User: How does this starting nanobody sit on its target, a cytotoxin from Chloroflexota or possibly one domain of it?

Target: MKFRPIQTFWKAYADLPADIKEQARVAFRRFQDGVEHPPFHPLLRIRKMQGHSDIWEGHVNLQYVFTFHIEYDSETGEPTYIFRNIGTHDIYRRP

Starting design: EVQLVESGGGLVQAGGSLRLSCVASGIDISKHWMAWYRQPPGNERDWVATIVDDETYYADSVKGRFTVSRDNAKNTLYLQMNSLEPEDTATYYCWDFWDDIWGQGTLVTVSS

This is the structural model for those sequences.
């Protein structure tokens, strides 16, 4: 199982306030655990985004969210979780 | 305890090359999300490059010029910087996402 952030995610993460960065790391540890040991932690509130067939959202807290999609290895079927963006709900314009 | 120590910074002419090193202790860097950031004088830290497993990612401003890599036997992260421009002048930091640990930084100055 692999987790891969893209350029947009890293730039957005770097711009987060320090306390939000810490909360995001807690959320991503919970995410990893939920992938390895289903189900996802309830506080993540993982769900597909409306209007997108392959983009998902999760929550850092009430105000901050992140987005991801899943790519599968064509030979092994192994999933890679691609973290796309993180920030306030404004990121829904660019998930 | 996790520690990251950068080295290799210095003064270089525009168009030149420089290789930065980040030696890690207390973690196995092959299992962590490792990144390089830079802080230009008087500005915020900007993301430069990331390595996760065998995949690398670059900010648009450095793509094609910078290469991030690691030597797992030495537990060391590298940033090869080619075709340096004055805009690349910054203190460069390595960073471990999972532990939120930064190095002290190494200063790179690119003169025109």
């Amino acid at each position: 199982m692999k987790f891969r952030p893209i350029q947009t995610f890293w730039k957005a993460y770097a711009d987060l306030p320090a306390d939000i960065k810490e909360q995001a790391r807690v959320a991503f540890r919970r995410f990893q655990d939920g992938v390895e040991h289903p189900p996802f932690h309830p506080l993540l509130r993982i769900r597909k985004m409306q209007g997108h067939s392959d983009i998902w959202e999760g929550h850092v807290n009430l105000q901050y969210v992140f987005t991801f999609h899943i790519e599968y290895d064509s030979e092994t079927g192994e999933p890679t979780y691609i973290f796309r963006n993180i920030g306030t709900h404004d990121i829904y314009r660019r998930p | 305890e996790v520690q990251l120590v950068e080295s290799g910074g210095g003064l270089v002419q525009a168009g030149g090359s420089l290789r930065l090193s980040c030696v890690a202790s207390g973690i196995d860097i092959s299992k962590h999300w490792m990144a390089w950031y830079r802080q230009p004088p008087g500005n915020e830290r900007d993301w430069v490059a990331t390595i996760v497993d065998d995949e690398t990612y670059y900010a648009d401003s450095v793509k094609g010029r910078f290469t991030v890599s690691r030597d797992n036997a030495k537990n060391t992260l590298y940033l090869q910087m080619n075709s340096l421009e004055p805009e690349d002048t910054a203190t460069y930091y390595c960073w471990d996402f999972w532990d939120d640990i930064w190095g002290q930084g190494t200063l790179v100055t690119v003169s025109s």

Model: All structures and outcomes here are computed predictions, with no binding measured. Numbering runs sequentially along each chain, not by an antibody scheme.

The binder's Trp33, Trp47, Thr50, Trp95 and Phe97 surround the target's helical Trp10. In CDR2, Val52, Glu55 and Tyr57 lie along a target strand at Arg4 and Pro5, while framework Asp60 hydrogen-bonds to the target's Gln7. In CDR3, Phe97, Trp98 and Asp100 meet a target helix bearing Arg25, Phe28, Arg29 and Gln32.

User: Taking that binder as the incumbent, what does Thr50→Phe + Phe97→Glu do?

Model: Predicted binding is weaker, and no reliable pose emerges. Thr50 hydrogen-bonds to the target's Trp10, which phenylalanine's side chain cannot do. Glu97 puts a charge where a ring meets the target's Trp10, Tyr13 and Phe28. Either replacement could be responsible.

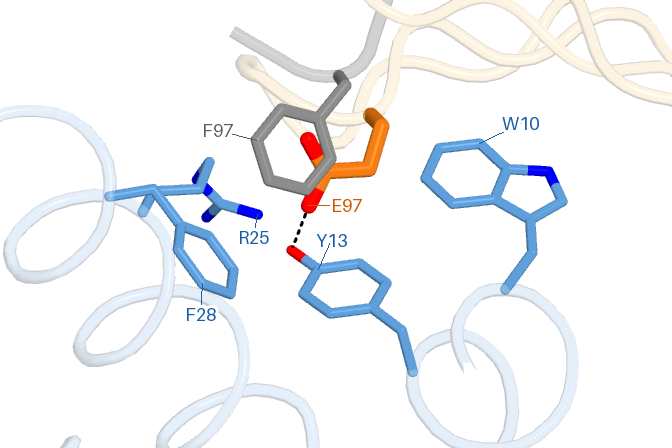
Phe97→Glu near the target's Trp10, Tyr13, Arg25 and Phe28, with the old side chain gray, the new one orange and target residues blue. Throughout, dashed lines are the polar contacts of just the one model drawn; a bond that most other predictions lack is treated as absent in the text.

User: What about Trp33→Ile + Thr50→Tyr + Ala59→Leu?

Model: This is predicted to be harmful, and its placement is uncertain. Trp33 in CDR1 spans the target's Phe3, Pro5, Trp10 and Phe83, a hydrophobic patch that isoleucine may be too small to cover. Tyr50 may crowd the target's Trp10, while Ala59 has no lasting contact to lose.

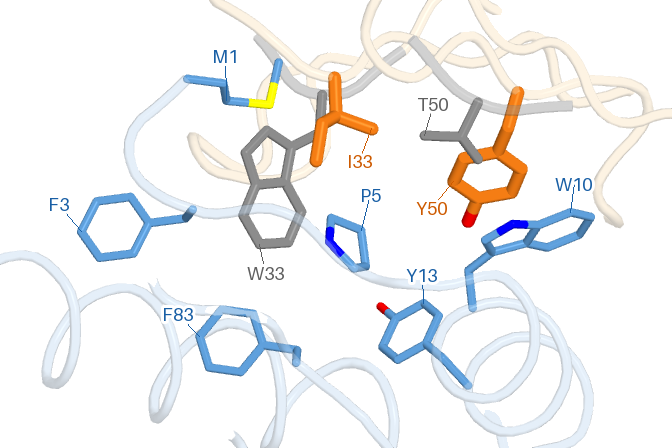
Trp33→Ile and Thr50→Tyr beside the target's Phe3, Pro5, Trp10 and Phe83.

User: And Val52→Thr + Glu55→Asp + Tyr57→Ser?

Model: Predicted binding is much stronger, making this the incumbent. Thr52 trades valine's contact with the target's Pro5 for a hydrogen bond to its Phe3 backbone. Asp55 adds a salt bridge to the target's Arg4, and Ser57 keeps touching that arginine while bonding to the Pro5 backbone. The binder's Asp60 also gains a backbone hydrogen bond with the target's Gln7. Small polar groups seem to suit this strand, though the replacements share the credit.

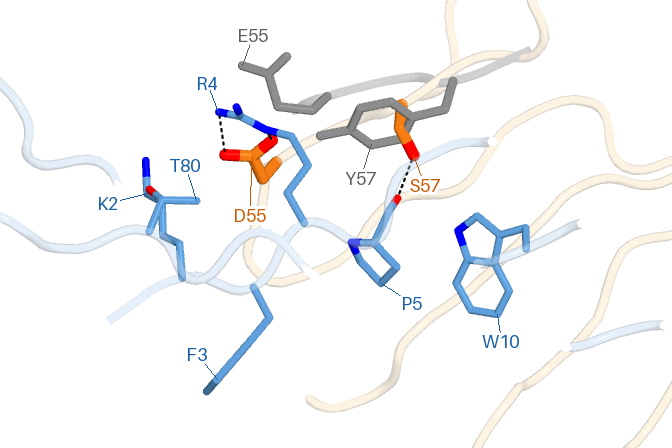
Tyr57→Ser and Glu55→Asp along the target's Phe3, Arg4 and Pro5.

User: How does Thr52→Lys + Trp98→His fare?

Model: It is predicted to bind far more weakly, with no dependable pose. Lysine removes the hydroxyl that bonds to the target's Phe3 and brings positive charge near its Lys2 and Arg4. Histidine probably covers less of the target's Arg25, Phe28, Arg29 and Gln32 than tryptophan does.

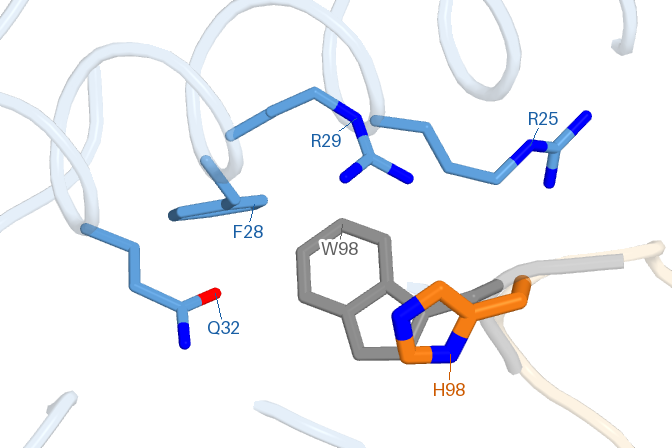
Trp98→His against the target's Arg25, Phe28, Arg29 and Gln32.

User: What comes of Asp55→Ser + Asp100→Met?

Model: The predicted effect is strongly negative, and the model cannot settle on a complex. Ser55 gives up the salt bridge to the target's Arg4. Asp100 only grazes the target's Arg25 in the incumbent, but methionine removes the complementary charge there too. This step cannot separate the losses.

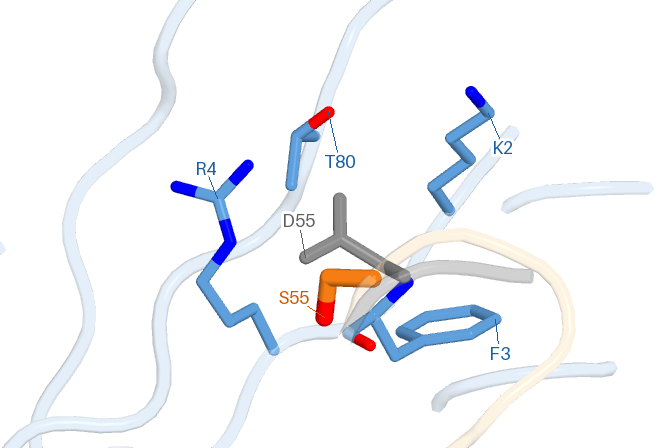
Asp55→Ser, overlaid on the earlier design's pose, near the target's Lys2, Arg4 and Thr80.

User: And Asp55→Ala + Asp100→Glu?

Model: This pair is predicted to be helpful and becomes the incumbent. Ala55 loses the salt bridge but rests against the target's Lys2 and Arg4. Glu100, one carbon longer than aspartate, makes a salt bridge to the target's Arg25. Position 55 evidently can do without an acid, which suggests that Met100 may have been the previous step's problem.

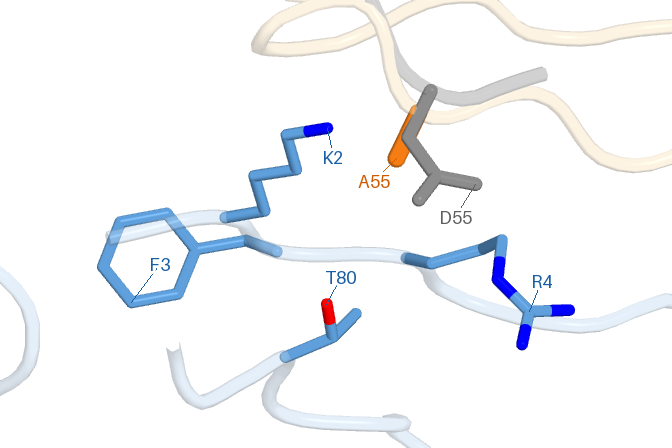
Asp55→Ala beside the target's Lys2, Arg4 and Thr80.

User: What happens with Ala55→His + Ser57→Asp?

Model: Predicted binding is much weaker. His55 hydrogen-bonds to the target's Arg4 and Asp57 forms a salt bridge with it, while Thr52 gains contact with Pro5. However, position 55 leaves the target's Lys2, and Ser57's bond to its Pro5 backbone disappears. So do Thr50's bond to the target's Trp10 and Asp60's backbone bond with Gln7. Engaging the arginine may pull CDR2 out of position.

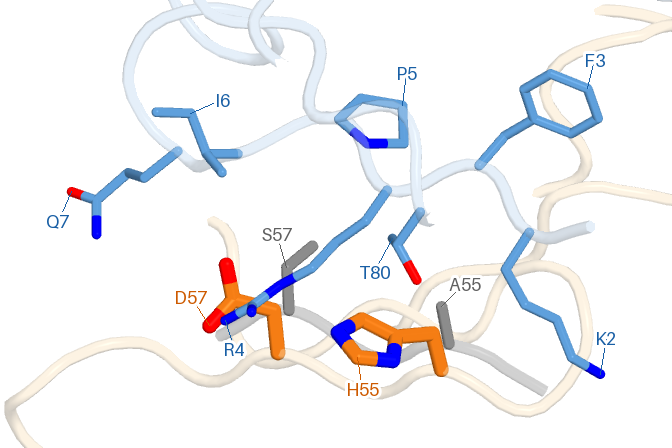
Ser57→Asp and Ala55→His around the target's Lys2, Arg4 and Pro5.

User: How about Ser57→Gly + Ala59→Asn?

Model: The variant is predicted to bind much more weakly. Gly57 loses serine's contact with the target's Arg4 and its bond to the Pro5 backbone. Asn59, like alanine, only brushes the target's Gln7. The missing hydroxyl, perhaps with added flexibility, is the likelier cause.

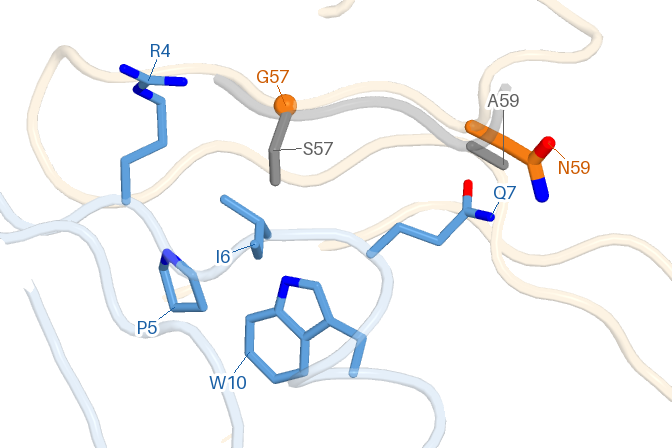
Ser57→Gly and Ala59→Asn near the target's Arg4, Pro5 and Gln7.

User: What does Thr52→Val + Tyr58→Asp give?

Model: The predicted effect is negative. Valine matches threonine's shape and touches the target's Phe3, but has no hydroxyl to bond with its backbone. Asp58 also loses tyrosine's faint contact with the target's Gln7.

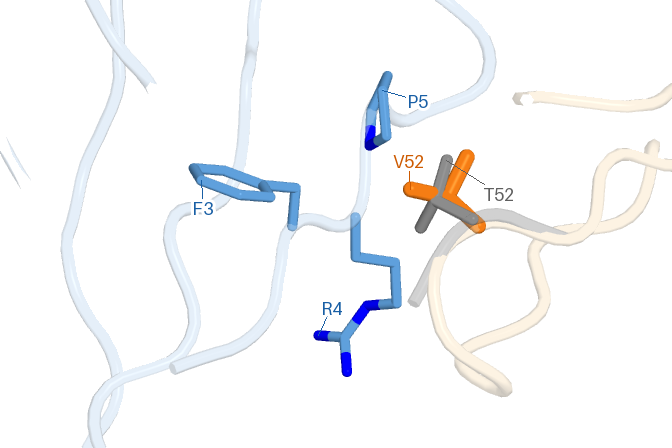
Thr52→Val next to the target's Phe3, Arg4 and Pro5.

User: And Asp53→Val alone?

Model: It is predicted to be harmless, with no clear gain, so the incumbent stays. Asp53 in CDR2 hydrogen-bonds to the target's Phe3 backbone, whereas valine makes no lasting contact. New hydrogen bonds, from Trp33 to the target's Gln32 and from Thr56 through the backbone to its Arg4, may compensate.

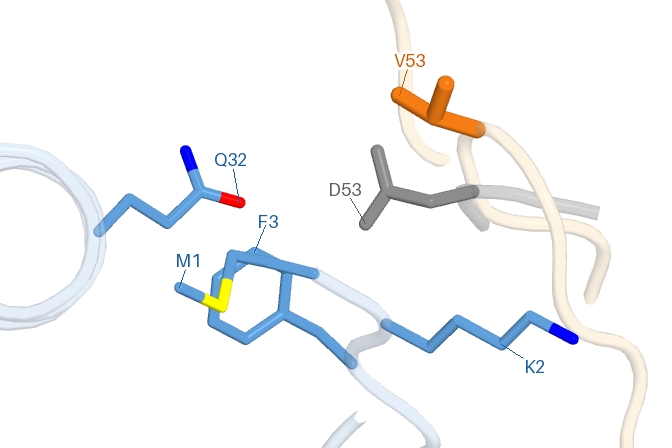
Asp53→Val near the target's Lys2, Phe3 and Gln32.

User: What is the outcome of Thr56→Glu + Ser57→Val?

Model: Predicted binding is far weaker, and the pose is unresolved. Thr56 only skims the target's Arg4, so it has little contact to lose. Val57 puts a branched, nonpolar group where serine bonds to the target's Pro5 backbone, plausibly the larger cost.

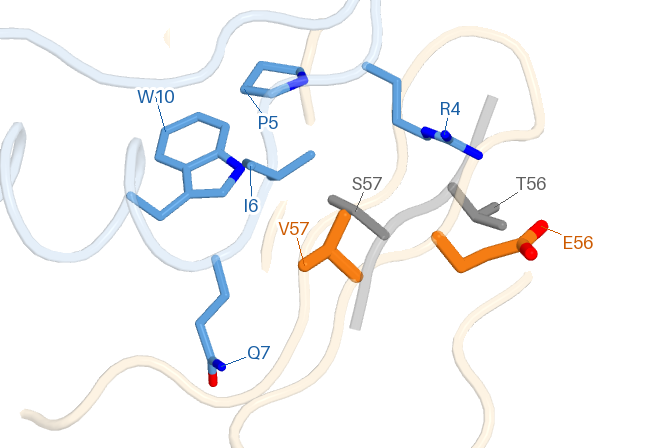
Ser57→Val and Thr56→Glu beside the target's Arg4, Pro5 and Ile6.

User: And Asp28→Thr + Thr52→Val?

Model: These are predicted to be very harmful. Val52 touches the target's Phe3 and Pro5 but again lacks the hydrogen bond to its backbone. The binder's position 28, in CDR1, stays clear of the target with either residue. The contacts do not explain why this drop exceeds the earlier one with Val52.

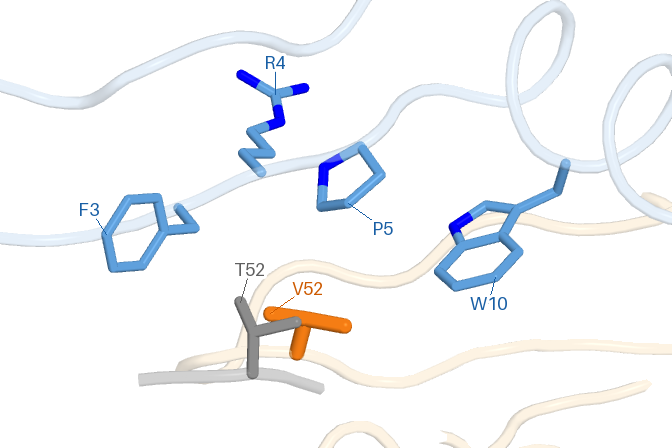
Thr52→Val against the target's Phe3 and Pro5.

User: How does Ser57→Trp + Glu100→Gln compare?

Model: The predicted effect is sharply negative, with no trustworthy placement. Tryptophan may be too bulky for serine's spot by the target's Arg4 and Pro5. Glutamine keeps glutamate's length but lacks the charge for a salt bridge to the target's Arg25.

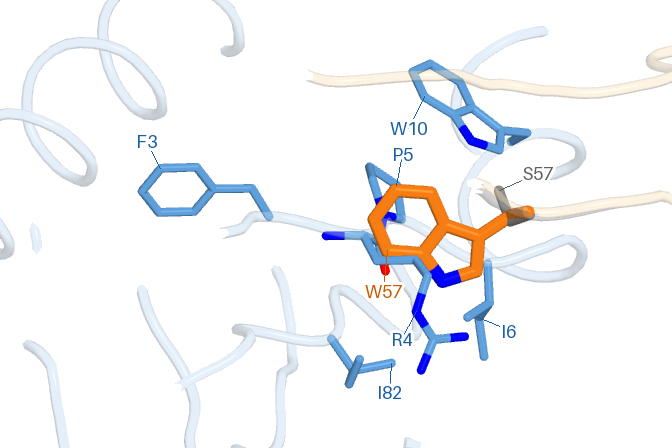
Ser57→Trp, overlaid on the earlier design's pose, near the target's Arg4, Pro5 and Ile6.

User: What about Ala59→Thr + Trp98→Glu?

Model: This is predicted to bind far more weakly, and its position on the target is unclear. Ala59 has only a glancing contact with the target's Gln7. Glu98 might seem suited to the target's Arg25 and Arg29, but it removes the broad ring lying against them and Phe28, which probably matters more.

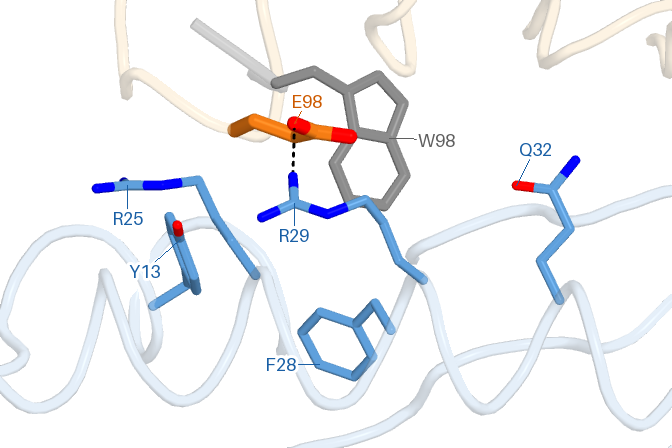
Trp98→Glu facing the target's Arg25, Phe28, Arg29 and Gln32.

User: And Ala55→Leu alone?

Model: Predicted binding is stronger, and this becomes the incumbent. Leucine keeps alanine's contacts with the target's Lys2 and Arg4 and reaches its Thr80, while the binder's Phe97 regains contact with the target's Phe28. Lysine and arginine have long hydrocarbon stems, which may explain why a nonpolar side chain suits this charged spot.

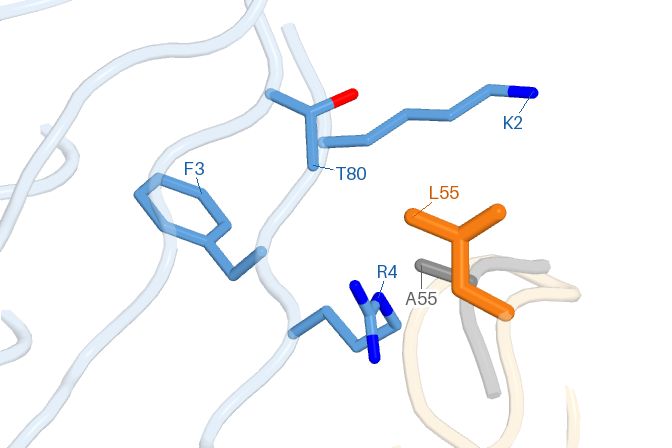
Ala55→Leu among the target's Lys2, Arg4 and Thr80.

User: What does Thr52→Val + Asp53→Trp + Trp98→Tyr do?

Model: Predicted binding is much weaker, and no convincing pose remains. Thr52 and Asp53 both bond to the target's Phe3 backbone, and these replacements remove the polar groups involved. Trp53 adds bulk near the target's Lys2, while Tyr98 offers a smaller ring to its Arg25–Gln32 helix. The blame cannot be divided.

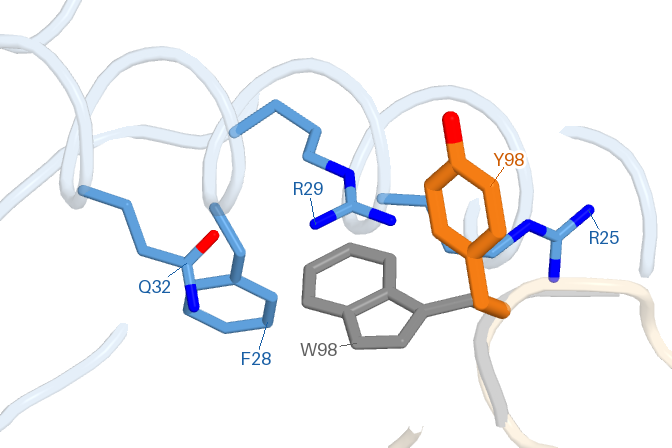
Trp98→Tyr, overlaid on the earlier design's pose, against the target's Arg25, Phe28, Arg29 and Gln32.

User: Which design comes out best overall?

Model: The incumbent carrying Val52→Thr + Glu55→Leu + Tyr57→Ser + Asp100→Glu. It is predicted to bind much more tightly than the start, with a confidently modelled interface.

Final design: EVQLVESGGGLVQAGGSLRLSCVASGIDISKHWMAWYRQPPGNERDWVATITDDLTSYADSVKGRFTVSRDNAKNTLYLQMNSLEPEDTATYYCWDFWDEIWGQGTLVTVSS

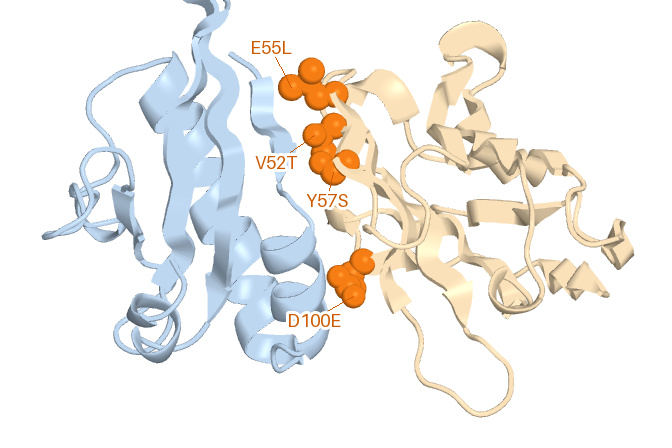
The whole final complex, with the target pale blue, the binder pale orange and side chains that differ from the start as orange spheres.

User: So what does this target want from a binder?

Model: The predictions favor an aromatic core. The binder's Trp33, Trp47, Trp95 and Phe97 surround the target's Trp10, with small Thr50 hydrogen-bonding to it. Trp98 covers the helix around the target's Phe28, and Asp60 holds its Gln7. Trp47, Trp95 and Asp60 are never varied, so their case rests on contacts alone.

Along the target's strand, the predictions favor small hydroxyl side chains, Thr52 and Ser57, bonding to the backbone of Phe3 and Pro5. They also favor nonpolar Leu55 against the target's Lys2, Arg4 and Thr80, and Glu100 reaching its Arg25. Position 53 tolerates valine.

They argue against rings at binder position 50, smaller or charged residues in place of Trp33, Phe97 or Trp98, losing the hydroxyl at 52 or 57, neutralizing position 100, and gaining bonds to the target's Arg4 at the expense of those to its backbone. These warnings come from combined replacements, so each is an inference.